The target was an enhanced serine sensitivity protein SseB C-terminal domain-containing protein from bacteria, with this sequence: MHVGLCPPSVPTDALVPALQALFTREPAVRAAYLVEMHRGAERSDVSLMLTLAVTKGSEERLVQLTSLELNSLSPPPAMAVSMTCVSPDAPPPEYCHHGIQFYGT

The starting binder was a nanobody (VHH): QVQLVESGGGLVQSGDSLRLSCTASGRTVSGFLLGWYRQAPGKRRELVADISSFGATNYADSVKGRFTISRDNTKDTVYLQMNSLKPEDTAVYYCNAFDLREIEDYWGKGTQVTVSS

The site spanned the target's N-terminal residues, a strand surface including M37, R39, D45 and V81 to C85, and helical residues such as V63, N71 and Y95. The binder met it with CDR2, CDR3 and several framework side chains. Numbering is sequential along each chain and follows no antibody scheme.

All structures and binding outcomes here were predicted by computation, not measured. Each candidate was built on, and compared with, the best design so far, called the current lead.

## Candidate 1: position 33

The first change was L to Y at position 33 in CDR1, where the leucine only grazed target M49 and S82. The candidate scored far below the starting design. It could not be placed reliably on the target, so its contacts are unknown. The larger ring may have lacked room.

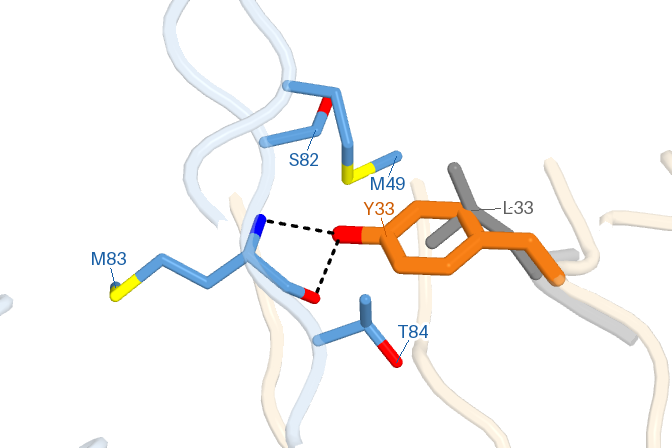
L to Y at position 33 near target M49 and S82 to T84, with the old side chain gray, the new one orange and target residues blue. These views use one predicted model apiece and draw its polar contacts as dashes; the description keeps to bonds found in a majority of the models.

## Candidate 2: positions 54 and 56

Two CDR2 changes came together, F to L at position 54 and A to L at position 56. F54 had rested against target E59 and C85, and A56 against target V63. Predicted binding was weaker, and the starting design remained the lead. Without a dependable pose, neither leucine could be singled out as the cause.

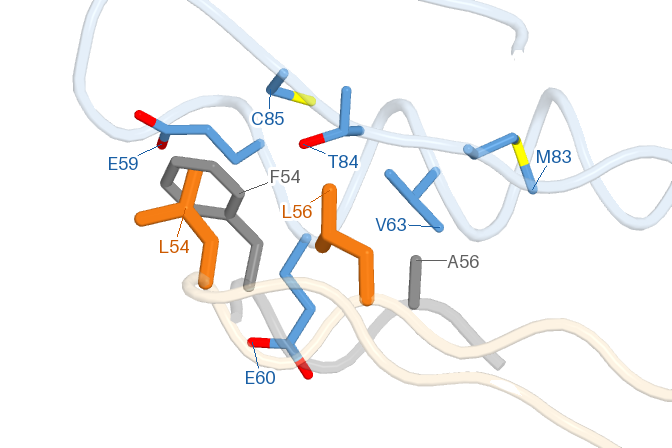
F to L at position 54 and A to L at position 56, near target E59, V63 and C85.

## Candidate 3: positions 31 and 98

This candidate combined G to T at position 31 in CDR1 with F to L at position 98 in CDR3. G31 had no consistent target contact, while F98 lay against target V3, M37 and R39.

It scored far above the starting design and became the current lead, carrying both changes forward. T31 likewise made no lasting contact, and L98 kept target M37 and R39. Binder D105 lost its salt bridge to target R39 but gained contact with V3 and a backbone-to-backbone hydrogen bond with M1. Binder L100 left target M49. The smaller leucine may have let CDR3 settle against the target's N-terminus, although neither change was tested alone.

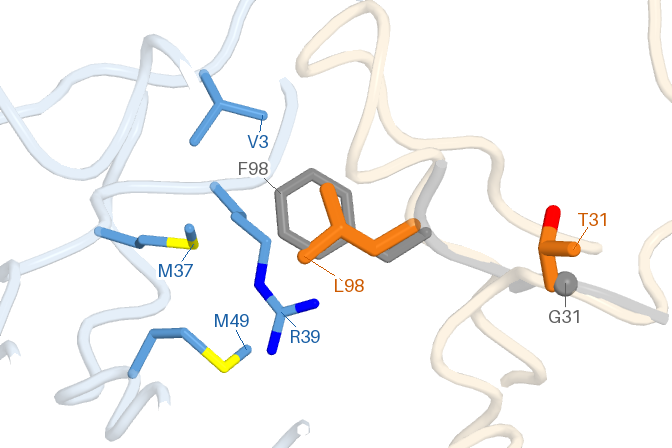
G to T at position 31 and F to L at position 98, with target V3, M37, R39 and M49.

## Candidate 4: position 103

Next came I to M at position 103 in CDR3, where the isoleucine touched target V3, L5 and Y95. Predicted binding was stronger, making this the current lead.

M103 kept those partners, reached target M37 and formed a backbone-to-backbone hydrogen bond with V3. Neighboring binder E104 gained hydrogen bonds to target H2 and the M1 backbone. Methionine is longer and unbranched, which probably let it fill this hydrophobic patch while the two backbones aligned.

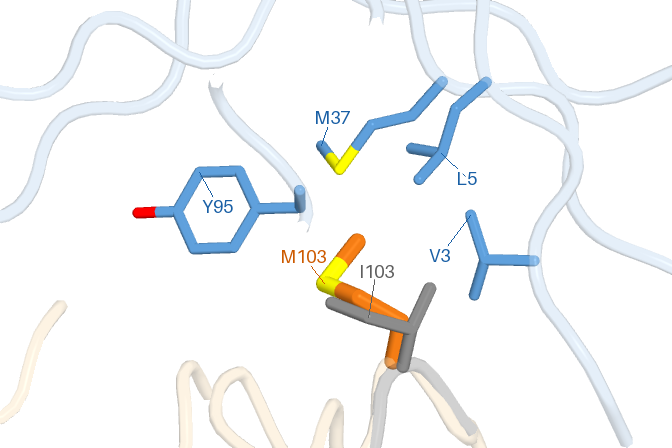
I to M at position 103 among target V3, L5, M37 and Y95.

## Candidate 5: positions 50 and 56

In CDR2, D to N at position 50 was paired with A to L at position 56. D50 had hydrogen-bonded to target S82, and A56 had touched target V63 and M83. The pair scored far below the current lead.

Both new residues kept those contacts, so the local picture did not explain the drop. In the framework, however, binder R45 and W107 lost target D45, and binder K64 lost target N71. Removing a charge or adding bulk may have altered how the binder sat.

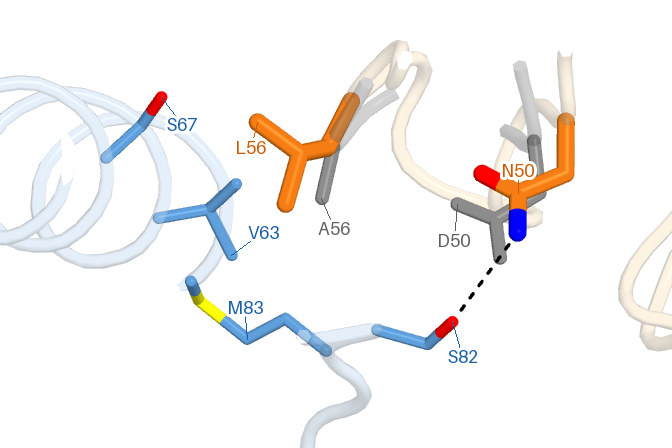
D to N at position 50 and A to L at position 56, beside target V63, S82 and M83.

## Candidate 6: position 96

The change was N to R at position 96 in CDR3, replacing a residue that hydrogen-bonded to target R39. Predicted binding was far weaker.

R96 merely brushed target V3 and S47. Binder Y37 also lost its hydrogen bond to target R39, which now lay near the positive binder R45, and binder M103 lost target M37. A long cation probably disturbed the polar network around the target's arginine.

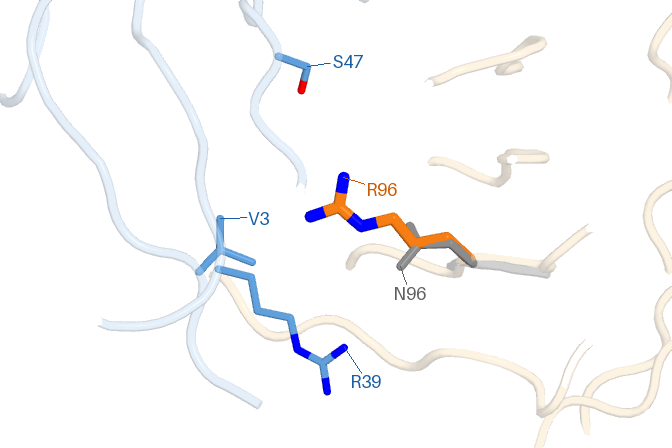
N to R at position 96, with target V3, R39 and S47.

## Candidate 7: positions 50 and 104

Here D to P at position 50 accompanied E to D at position 104 in CDR3. D50 had hydrogen-bonded to target S82, and E104 to target H2 and the M1 backbone. This candidate fell below the current lead.

P50 touched target S82 without a hydrogen bond, and D104 hardly reached target M1 or H2, though binder D105 gained a bond to the target G40 backbone. Proline has no polar side chain and aspartate is one carbon shorter than glutamate, so either could have contributed.

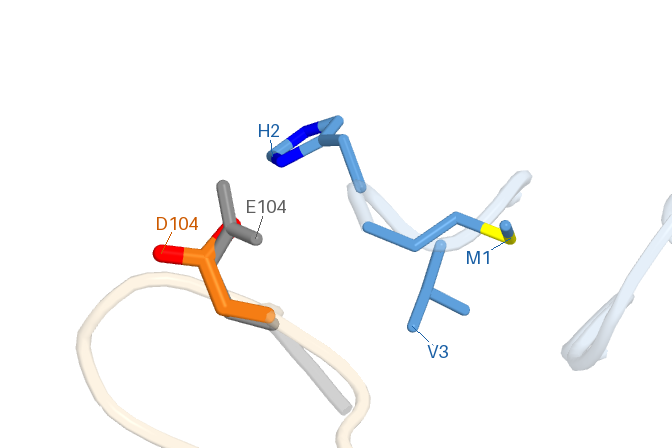
E to D at position 104 beside target M1, H2 and V3.

## Candidate 8: position 98

This candidate carried L to N at position 98, where the lead's leucine sat against target M37. Predicted binding weakened.

N98 lost that contact and only skimmed target V3 and R39. Binder D105 regained its salt bridge to target R39, while binder W107 lost target D45. Asparagine is close to leucine in size, suggesting that nonpolar character mattered here.

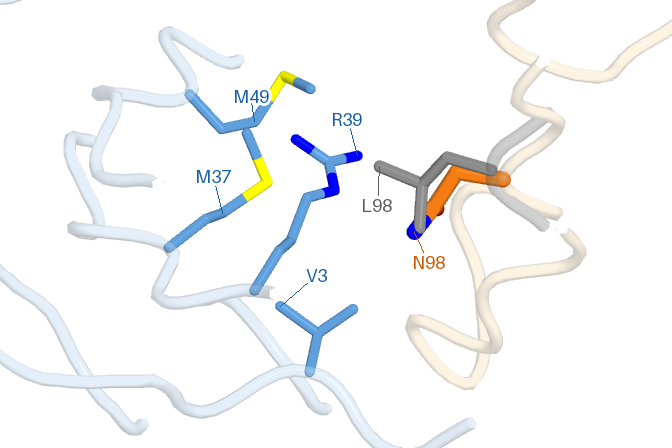
L to N at position 98 near target V3, M37, R39 and M49.

## Candidate 9: positions 104 and 105

Two CDR3 acids were replaced, E to S at position 104 and D to S at position 105. E104 had bonded to target M1 and H2, while D105 had paired backbones with M1 and touched V3 and R39. The result scored far below the current lead.

S104 made only slight contact with target V3, and S105 retained only R39. New contacts from binder R44, L47 and W107 did not compensate. The short, neutral serines apparently released the target's N-terminus, though their separate effects are unknown.

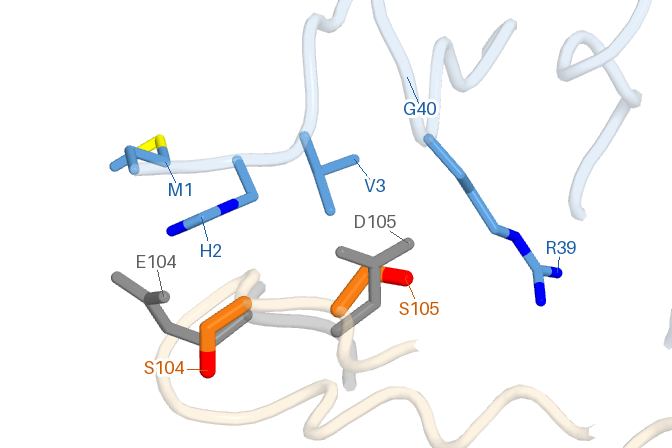
E to S at position 104 and D to S at position 105, with target M1 to V3, R39 and G40.

## Candidate 10: positions 54 and 58

The changes were F to N at position 54 and N to Y at position 58, both in CDR2. F54 had lain against target E59 and C85, and N58 had hydrogen-bonded to the target V81 backbone.

Predicted binding strengthened, and both changes passed into the new lead. N54 hydrogen-bonded to target T84 and the C85 backbone, still touching C85. Y58 traded its predecessor's hydrogen bond for packing against target A80 and V81. An amide plausibly suited the polar groups at one end of this strand and a ring the nonpolar residues at the other, but the credit could not be divided.

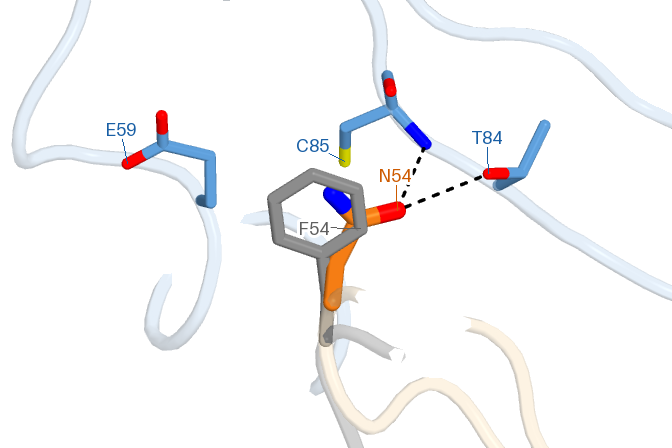
F to N at position 54 near target E59, T84 and C85.

## Candidate 11: position 58

A single change followed, Y to K at position 58, removing the ring that covered target A80 and V81. It scored far below the current lead. K58 touched only target V81. A flexible, charged side chain was probably a poor cover for this nonpolar surface, though one lost contact hardly accounts for so large a drop.

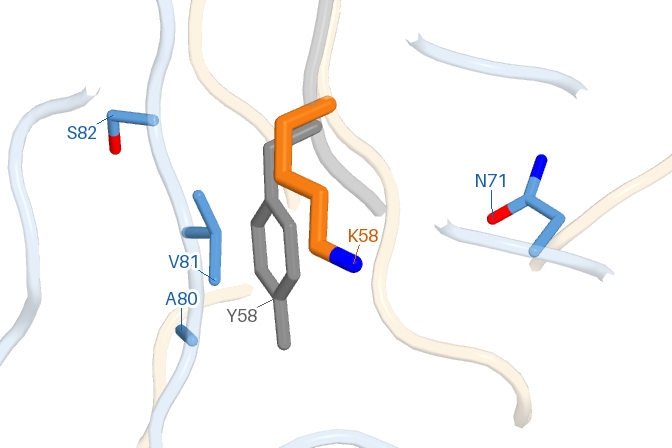
Y to K at position 58, with target N71 and A80 to S82.

## Candidate 12: positions 58 and 103

Y to N at position 58 was combined with M to V at position 103. Y58 had contacted target A80 and V81, and M103 target V3, L5, M37 and Y95. Predicted binding was weaker than the current lead's.

N58 recovered its hydrogen bond to the target V81 backbone. V103 kept target L5 and the backbone pairing with V3 but lost M37 and Y95, and binder E104 lost its bond to target M1. Reduced nonpolar coverage at either position could explain the result.

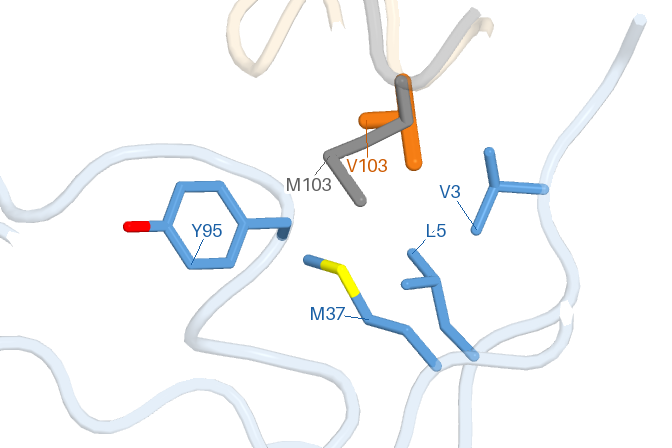
M to V at position 103 among target V3, L5, M37 and Y95.

## Candidate 13: positions 50 and 98

This candidate joined D to G at position 50 with L to Y at position 98. D50 had bonded to target S82, and L98 had touched target M37 and R39. Predicted binding was far weaker, and no trustworthy pose emerged. Losing the aspartate's hydrogen bond or crowding position 98 with a ring may have been responsible.

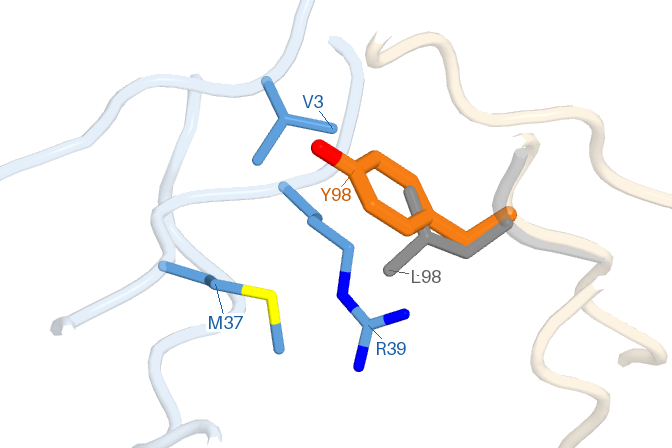
L to Y at position 98, laid onto the earlier design's pose, with target V3, M37 and R39.

## Candidate 14: positions 52 and 56

Within CDR2, S to L at position 52 came with A to V at position 56. S52 had touched target T84, and A56 target V63 and M83. The candidate scored below the current lead.

L52 made marginal contact with target M83 to C85, and V56 met target E60 and V63. Binder Y37, T57 and Y58 gained contacts, but binder N54 lost both hydrogen bonds. The added bulk may have pushed the loop away from the target strand.

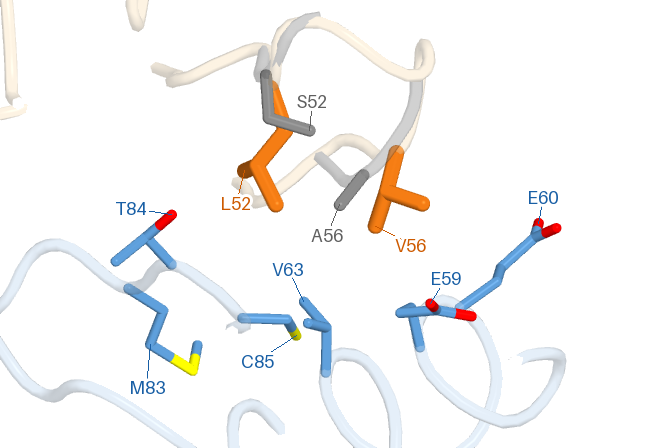
S to L at position 52 and A to V at position 56, with the old binder laid onto the new pose, near target E60, V63 and M83 to C85.

## Candidate 15: position 52

The serine against target T84 was changed on its own, S to N at position 52. Predicted binding was weaker.

N52 gained a hydrogen bond to the target M83 backbone, but binder N54 again lost its bonds to target T84 and C85, and binder L100 left target Y95. Both larger residues tried here coincided with the loss at N54, suggesting that serine's small size let that asparagine reach the strand.

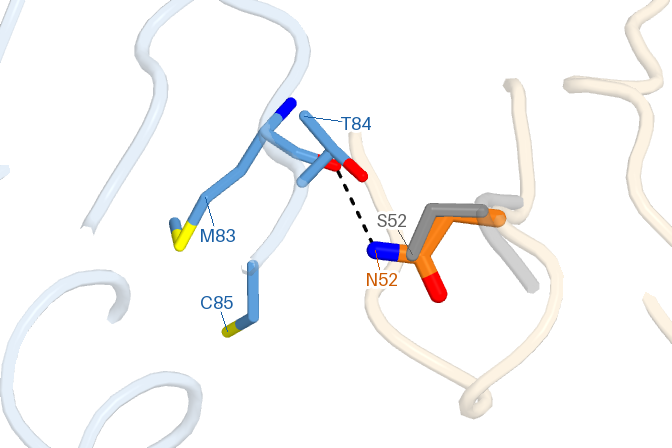
S to N at position 52 beside target M83, T84 and C85.

## Candidate 16: position 98

The change was L to E at position 98, where the leucine contacted target M37 and R39. This candidate scored far below the current lead.

The binder shifted, leaving E98 near the like-charged target E94 instead of paired with R39. Binder Y58, N96 and L100 lost target V81, R39 and Y95, respectively. As with asparagine, a polar group seemed ill suited to this spot, and charge repulsion may have added to the cost.

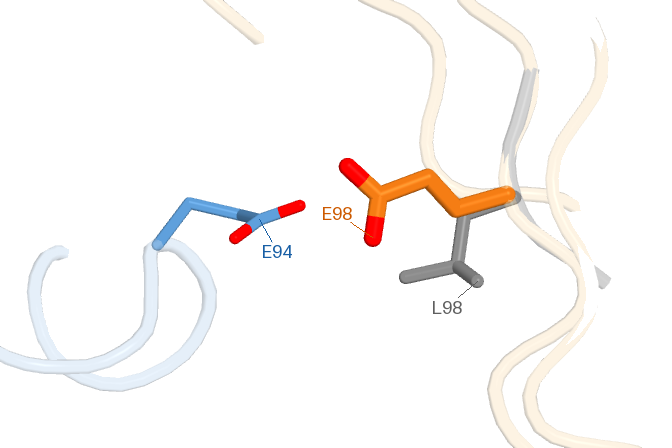
L to E at position 98, with the old binder laid onto the new pose, near target E94.

## Candidate 17: positions 58 and 103

Y to N at position 58 and M to I at position 103 restored two starting residues. Y58 had covered target A80 and V81, while M103 had contacted target V3, L5, M37 and Y95. Predicted binding was weaker than that of the current lead.

N58 touched target V81 and bonded to its backbone but missed A80. I103 lost target M37 and the backbone bond to V3. Like valine, isoleucine seemed to lack methionine's reach, although both came with the change at position 58.

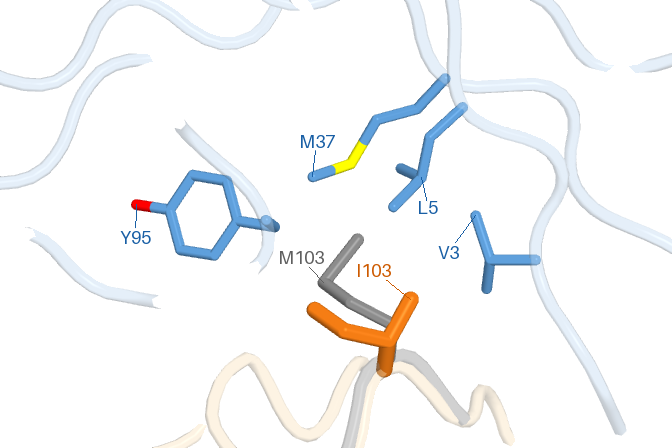
M to I at position 103 among target V3, L5, M37 and Y95.

## Final design and target preferences

Candidate 10 was the best overall, scoring far above the start with a confidently predicted interface. It carried five changes, giving T31, N54, Y58, L98 and M103, in this sequence: QVQLVESGGGLVQSGDSLRLSCTASGRTVSTFLLGWYRQAPGKRRELVADISSNGATYYADSVKGRFTISRDNTKDTVYLQMNSLKPEDTAVYYCNALDLREMEDYWGKGTQVTVSS

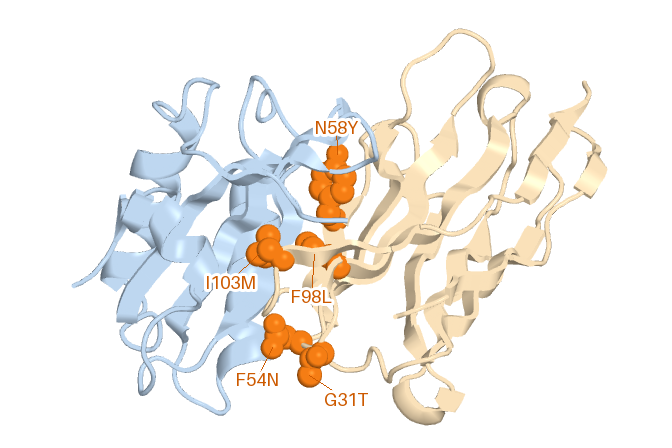
The whole final complex, with the target pale blue, the binder pale orange and side chains that differ from the start as orange spheres.

In CDR3, the predictions favored a medium-sized aliphatic L98 against target M37 and a long, flexible M103 across target V3, L5, M37 and Y95, with L100 also meeting Y95. Acidic E104 and D105 held the target's N-terminus, and neutral N96 joined framework Y37 in hydrogen-bonding to target R39.

In CDR2, the predictions favored aspartate at 50 for target S82, small residues at 52 and 56, an amide at 54 for target T84 and C85, and an aromatic ring at 58 over target A80 and V81. Evidence for positions 50, 54, 56, 104 and 105 came only from paired changes. In the framework, R45 and W107 engaged target D45, and K64 bonded to target N71.

The predictions argued against tyrosine at 33, a positive charge at 58 or 96, polar residues at 98, added bulk at 52 or 56, and shorter side chains at 103 or 104.